# Fitting a minibinder to a mixed surface on RuvC

A surface that mixes aliphatic side chains, arginines and exposed backbone poses a chemical problem: a binder must cover nonpolar area without leaving polar groups stripped of water and unpaired. The site here was such a surface, on the crossover junction endodeoxyribonuclease RuvC of Anaeromyxobacter dehalogenans, and the binder was a 67-residue miniprotein.

Target sequence: MIVLGIDPGSRRCGYGVVAREGARLTVVESGVLVPGDLPMAQRLGRILDGLDALIARARPAEASVEAVFSGASPRSALVLGQARGVALAAAARAGLPVFEYAPSEVKLAFTGNGRAGKDQMLRTARMLLGAAPGLSDEADALAIAVCHLARRAFAVPAAGAGRAAAARAAAARLRPSRRDHRGTP

Starting binder: RKAEAGAFRFPEGLIIGVREDGKPSWYMFDKSSSEEDVEEIRRLLRRYAEKNPSARRVLDEFERFFR

Structure prediction before any mutation:
Amino acid sequence: MIVLGIDPGSRRCGYGVVAREGARLTVVESGVLVPGDLPMAQRLGRILDGLDALIARARPAEASVEAVFSGASPRSALVLGQARGVALAAAARAGLPVFEYAPSEVKLAFTGNGRAGKDQMLRTARMLLGAAPGLSDEADALAIAVCHLARRAFAVPAAGAGRAAAARAAAARLRPSRRDHRGTP
Amino acid sequence: RKAEAGAFRFPEGLIIGVREDGKPSWYMFDKSSSEEDVEEIRRLLRRYAEKNPSARRVLDEFERFFR
């Protein structure tokens, strides 16, 4: 089972691809997409291209993102929403069901502490990945992927899929039916 | 001899991280984990615990989870 965790951002987009086989977890690929000093639209376009290439290369079965909590300013929420929308679009275009987790759920699954700060998240990622991961965005994306692997048997896909599609996706996760019957392009 | 171990508990399960000679290995368990997978990691943790106090603490947490 291979899942993609995404920590969206318009200037830095963290990603982590984690595989589970039995009890074993393996980091397939992780990093940070950095589009450069460009206007917002161009940055979002480069992030979309990077996520498309990653998904084609790593072939995850499911995608996960952190849920947005209230408390941010309207402008900050808008900027985060734009970057998050790109991540959702990349997953949807690839046919990936998308799942959302509260920040406390992600922190709890990754560190054992639902109130973990950035330092604890980064220390945990360094311990599990070896040498220091590049940035906290990468560590956060890996934590989101691990959280989904821990919880996927009980999860419902994000609302964009509708109730019937969510039920089918949940059933497929409990019985890992092959999805490759649709053939190739 | 540079073996390190850590355990991370979440509501439905347990994540075990082990580093040996700089190489990380990760394992995830819940109450439905197979006895084969559990016993494989138990043997690994017992081997490390003979020489490493951090692995002994992880082994204790692992056994408490599956008691």

All structures and outcomes here were computed, with no binding experiment behind them. Each mutant was built on and compared with the reference, the best design up to that point. Target residues are marked "target" or "RuvC"; all others belong to the binder.

## 1. F10->L

F10 lay in the first strand of the starting design, which had no reliable placement on the target and so no assignable contacts. The leucine mutant was a poorer predicted binder. It also lacked a dependable pose, leaving the cost of removing the ring unexplained.

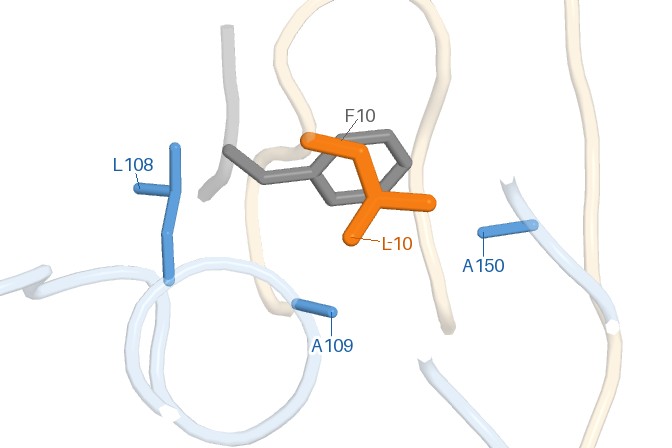
F10->L near target L108, A109 and A150, with the old side chain gray, the new one orange and target residues blue. Each close-up shows one of several predicted models, with close polar atoms joined by dashes; only those that persist from model to model count as bonds in the text.

## 2. E12->Q

This mutation neutralized a loop glutamate whose partners were unknown. Predicted affinity was about the same. The binding mode stayed uncertain, so the result said little about this charge in a formed interface.

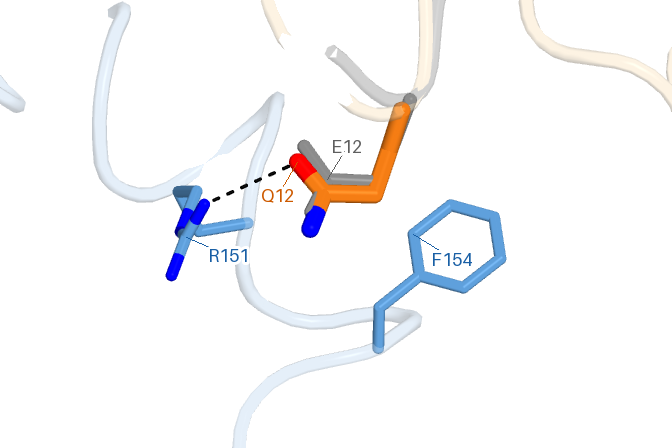
E12->Q beside target R151 and F154.

## 3. E12->Q/W26->Y/M28->W

The same loop mutation came with two in the third strand, a smaller aromatic at 26 and a bulky indole at 28, again without known starting contacts. The mutant was inferior by the score. No clear pose emerged. Since E12->Q alone had been neutral, the strand mutations were the likelier cause.

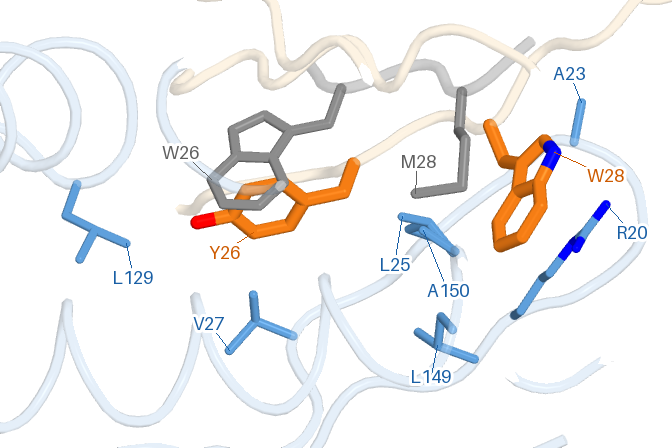
W26->Y/M28->W among target R20, L25, L129, L149 and A150.

## 4. F8->W

In the first strand, F8, with no established partners, became the larger tryptophan. By the model, this mutant was more likely to bind, and it became the reference. The binder now took a defined position, with W8 against target T111 and M127. The broader ring probably covered enough surface to anchor it.

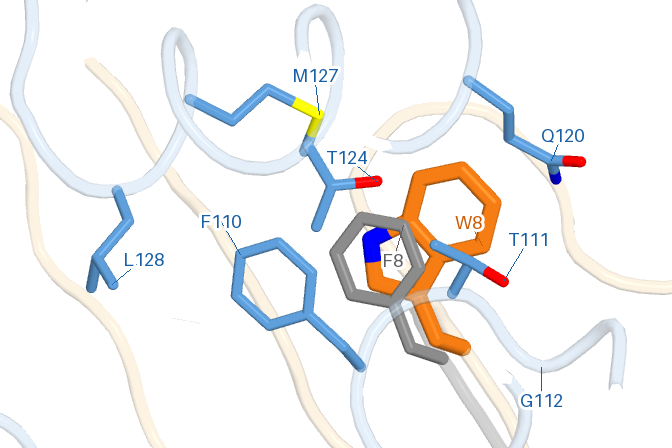
F8->W with target T111, G112, T124 and M127.

## 5. G13->T

G13, in the second strand, had made no lasting contact with RuvC. Threonine probably lowered predicted affinity. T13 met target A150, while W8 left target M127 for F110 and the nearby target backbone. P11 lost target L108, and E12 lost its salt bridge to target R151. The branched side chain may have displaced the neighboring loop.

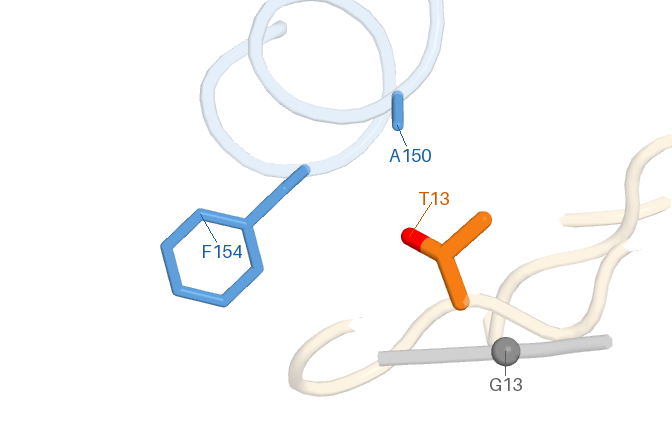
G13->T next to target A150 and F154.

## 6. W8->F/R9->F/P11->G

W8 had rested on target T111 and M127, its strand neighbor R9 had grazed target L108 and G112, and loop residue P11 had leaned on target L108. Predicted affinity was far lower, and the defined pose was gone. Reversing the earlier gain at position 8 was a plausible cause, though the other two mutations could have contributed.

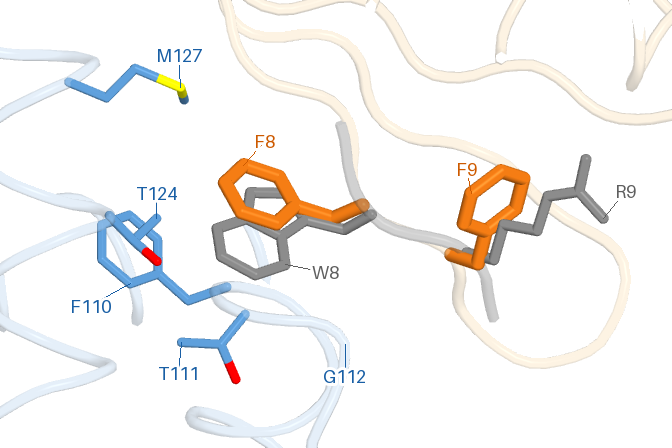
W8->F/R9->F near target F110, T111 and M127, with the old binder overlaid on the new pose.

## 7. P24->S

P24, in the third strand, had lain against target L128, L129 and G130. With serine, the score hardly moved. S24 and W26 both hydrogen-bonded to the backbone of target M127, and W26 traded packing on target V146 for target M127. Gains and losses apparently balanced, and the reference kept proline.

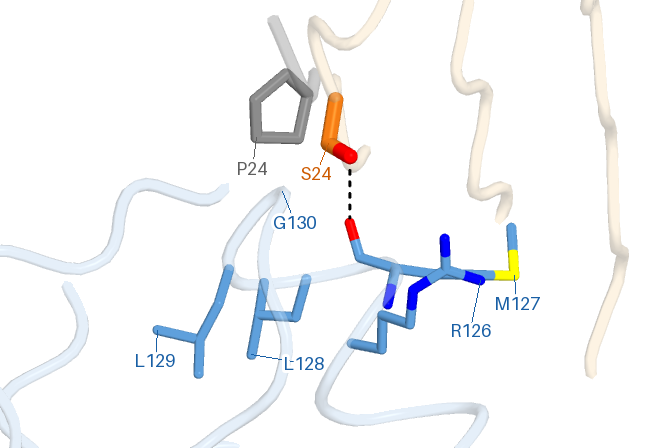
P24->S beside target residues R126 to G130.

## 8. D30->S

Loop residue D30 had formed a salt bridge with target R20. The serine mutant was less likely to bind, by the model. S30 found no stable partner, which suggested that the ion pair had been given up with nothing in return.

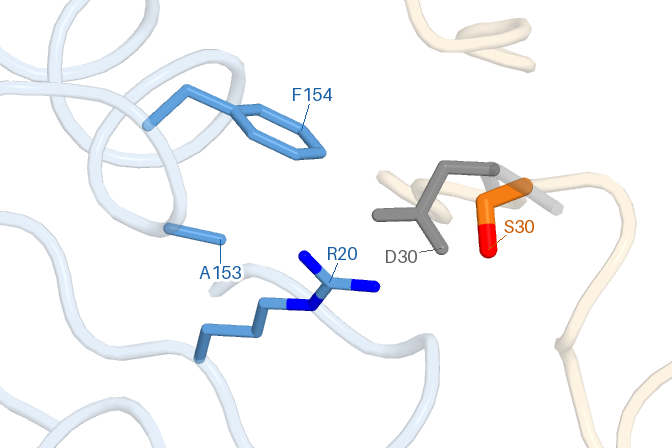
D30->S with target R20, A153 and F154.

## 9. P24->Y

A large aromatic replaced the proline that touched target L128 to G130. The mutant was about as good a predicted binder as the reference and was not kept. Y24 lay on target M127, while W8 moved from that residue toward target A109 and F110. W26 lost target V146 and D37 lost target A23, so the ring seemed to redistribute contacts without net benefit.

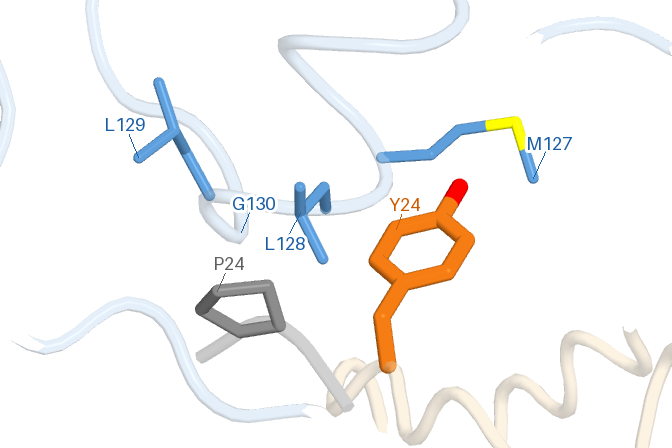
P24->Y alongside target residues M127 to G130.

## 10. M28->Q

In the third strand, M28 had nestled among target R20, L25, L149 and A150, its backbone hydrogen-bonded to target R20 and A23. Glutamine made a far poorer predicted binder, which could no longer be placed reliably. The two side chains are similar in length, so the likely problem was burying a polar amide in a largely nonpolar pocket.

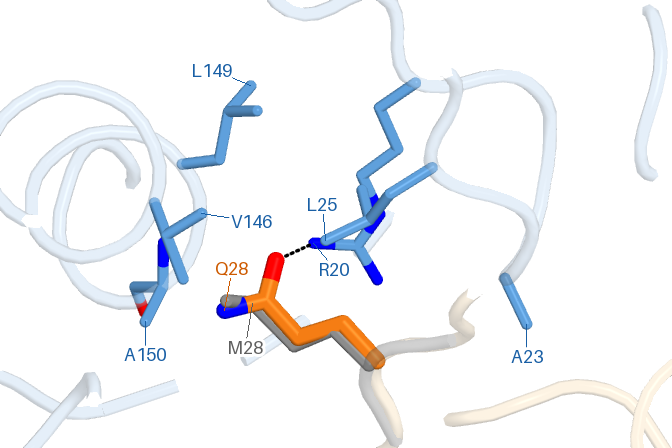
M28->Q amid target R20, L25, L149 and A150, with the old binder superimposed on the new pose.

## 11. P11->G/I15->T/R46->K

P11 had contacted target L108, I15 in the second strand had brushed target A109 and V146, and R46 in the first helix had no regular target partner. The triple mutant was inferior by the score. G11 made no lasting contact, T15 only grazed target A109, and K46 stayed unengaged. W8 and F10 gained contacts, but E12 lost target R151 and F154, and M28 lost its packing against target R20. A looser loop was one possible cause, though no mutation was isolated.

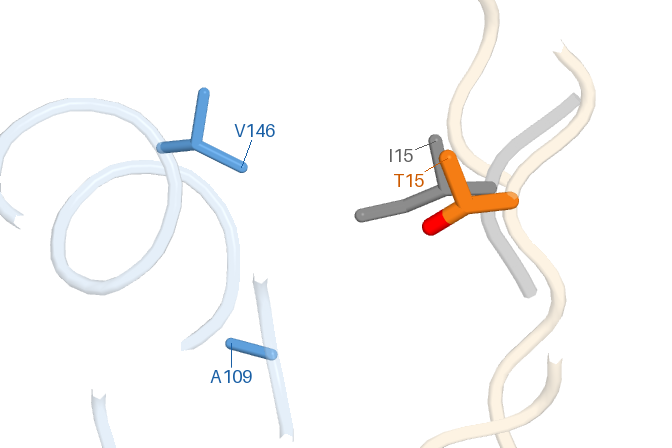
I15->T near target A109 and V146.

## 12. R9->K

R9 had only skimmed target L108 and G112, and lysine preserved its charge. Predicted affinity was lower. K9 made the same faint contacts, but W8 lost target M127, E12 lost target F154 and P24 lost target L129, despite gains elsewhere such as a hydrogen bond from S25 to target R24. The effect appeared to be indirect.

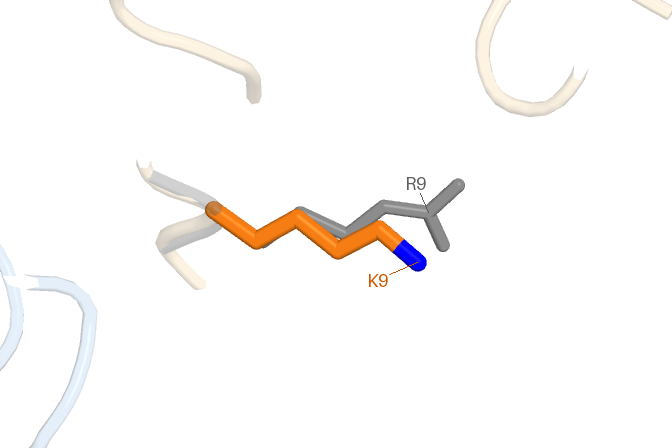
R9->K, with the old binder overlaid on the new pose and no target residue near enough to draw.

## 13. P11->Y

Tyrosine replaced the loop proline that sat against target L108. The model rated this mutant less likely to bind and gave it no trustworthy pose. Proline restricts the backbone, and it may have held a loop shape that neither tyrosine nor glycine maintained.

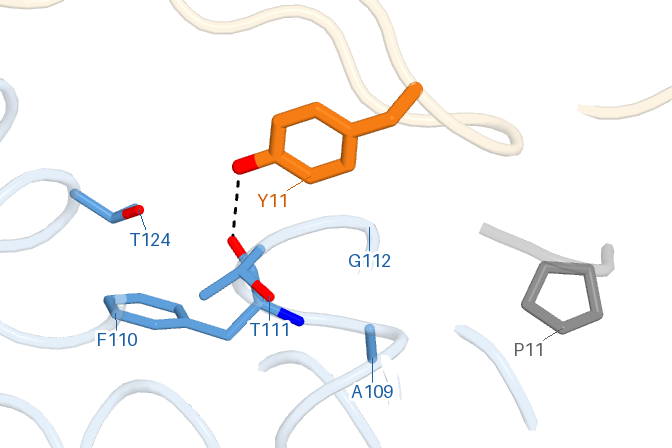
P11->Y near target A109 to G112 and T124, with the old binder laid over the new pose.

## 14. W26->M/M28->L/D30->Y

W26 had paired backbones with target L25 and touched target L25, F110, L128 and V146. M28 had filled the pocket by target L25 and A150, and D30 had paired with the charge of target R20. The mutant was superior by the score, and all three mutations entered the reference.

M26 kept the backbone pairing and contacted target L25, L128, L129 and V146. L28 lay against target R20, L25 and A150, still paired with target A23. Y30 gave up the salt bridge, but reached target F154 and hydrogen-bonded to the backbone of target L149 and A150. Unlike serine, tyrosine may have repaid the lost ion pair, although the gain could not be assigned to one mutation.

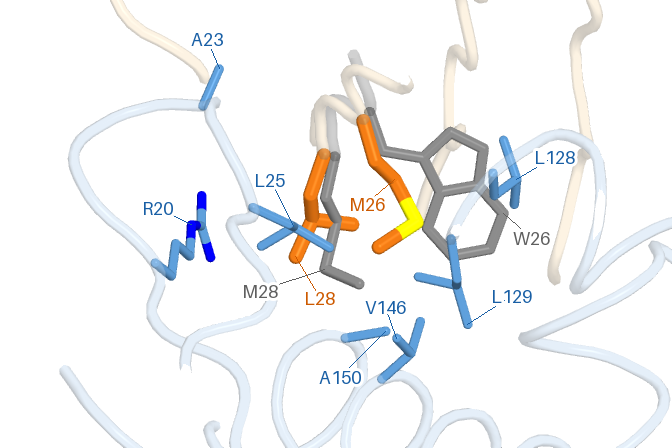
W26->M/M28->L among target R20, L25, L128, V146 and A150, with the old binder superimposed on the new pose.

## 15. D37->Y

D37, in the first helix, had sat against target A23. Predicted affinity was much lower with tyrosine, and the binder had no settled placement. The ring may have been too large for this close approach, or the lost charge may have mattered.

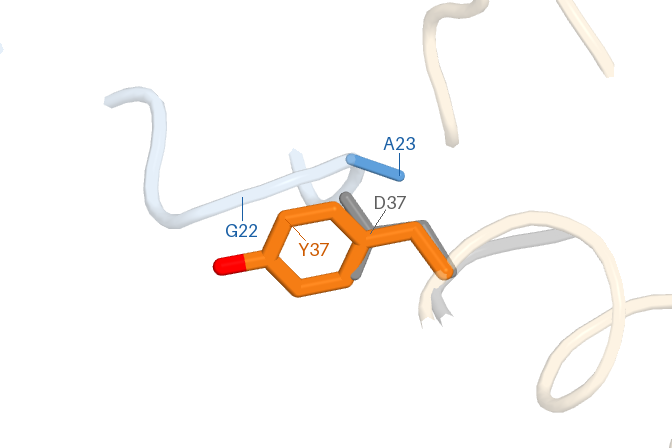
D37->Y beside target G22 and A23.

## 16. F65->H

F65, in the second helix, had no persistent contact with RuvC. The histidine mutant was far inferior by the score. H65 did not engage the target either, but the pose shifted: W8 lost target T124 and L128, F10 lost target A109, and R19 approached the like charge of target R126. F65 may have supported the binder's own fold in a way the more polar ring could not.

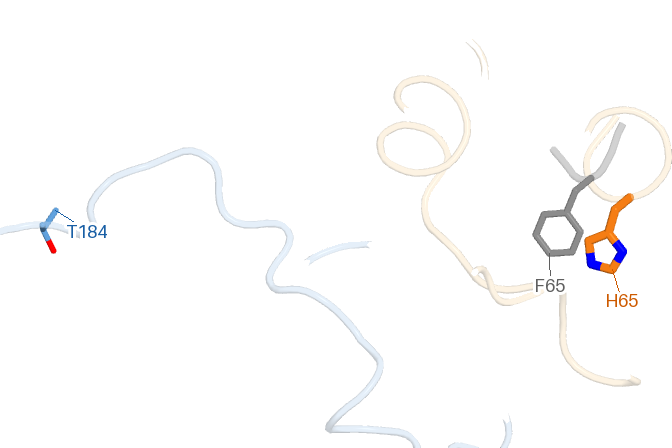
F65->H with target T184.

## 17. R9->L

This mutation removed the charge of R9, which lightly touched target L108 and G112. The result was a poorer predicted binder. L9 kept those marginal contacts, W8 gained hydrogen bonds to the backbone of target A109 and F110, and F10 lost target A109. Lysine had also fared worse, so charge alone did not account for the preference for arginine, and neither did its contacts.

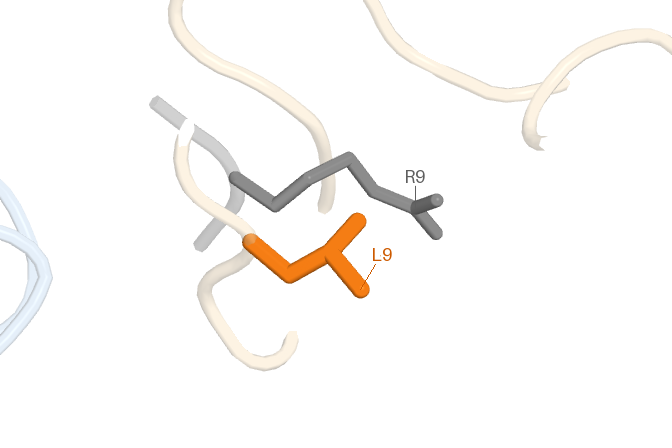
R9->L, with no target residue within drawing distance.

## 18. P24->S

Serine again replaced P24, which now touched target L128 and L129 in a binder carrying M26, L28 and Y30. Predicted affinity was higher, and the mutant became the reference. S24 lay against target M127 and hydrogen-bonded to its backbone. M26 also reached that residue, and the L28 backbone gained a hydrogen bond to target R20. In exchange, W8 lost target L128, M26 lost target V146, and R19 lost a hydrogen bond to target R126. The same mutation had earlier been neutral, so its value probably depended on the new neighbors.

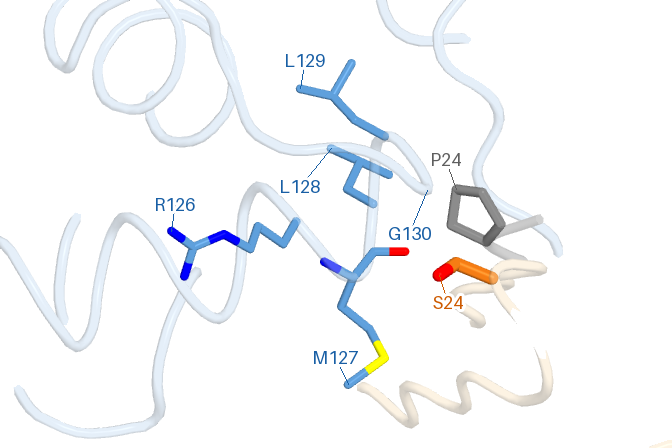
P24->S with target R126, M127, L128, L129 and G130.

## What this target wants from a binder

Mutant 18 was the best design overall and a far better predicted binder than the start, although its modelled interface was only moderately confident. It carried F8->W/P24->S/W26->M/M28->L/D30->Y.

Final binder: RKAEAGAWRFPEGLIIGVREDGKSSMYLFYKSSSEEDVEEIRRLLRRYAEKNPSARRVLDEFERFFR

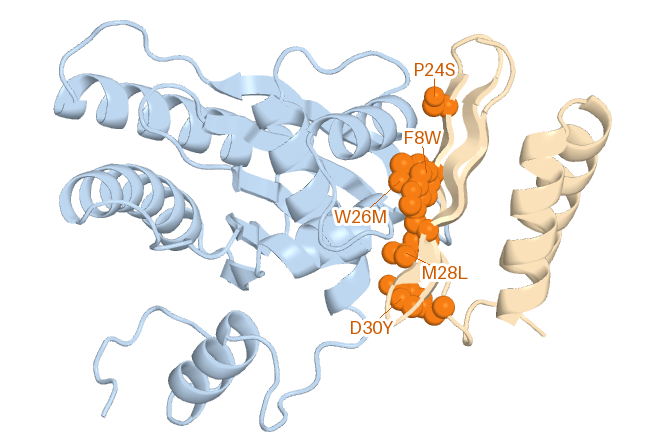
The final complex, with RuvC pale blue, the binder pale orange and side chains that differ from the start as orange spheres.

The predictions favored a third strand that paired its backbone with target A23 and L25 and presented nonpolar side chains at 26 and 28. Methionine and leucine served there, as a set with a tyrosine at 30 that reached target R20, F154 and nearby backbone. In that setting, a small hydrogen-bonding serine at 24 suited target M127. On the first strand and its loop, the predictions favored tryptophan at 8 against target T111 and M127, arginine at 9, phenylalanine at 10 by target A109 and A150, and proline at 11 on target L108. E12 paired with target R151, though its charge was never tested in a defined pose.

The model disfavored a polar amide at 28, serine at 30, tyrosine at 11 or 37, and probably threonine in place of G13. It also favored keeping F65, so a residue away from the interface was not necessarily free to change.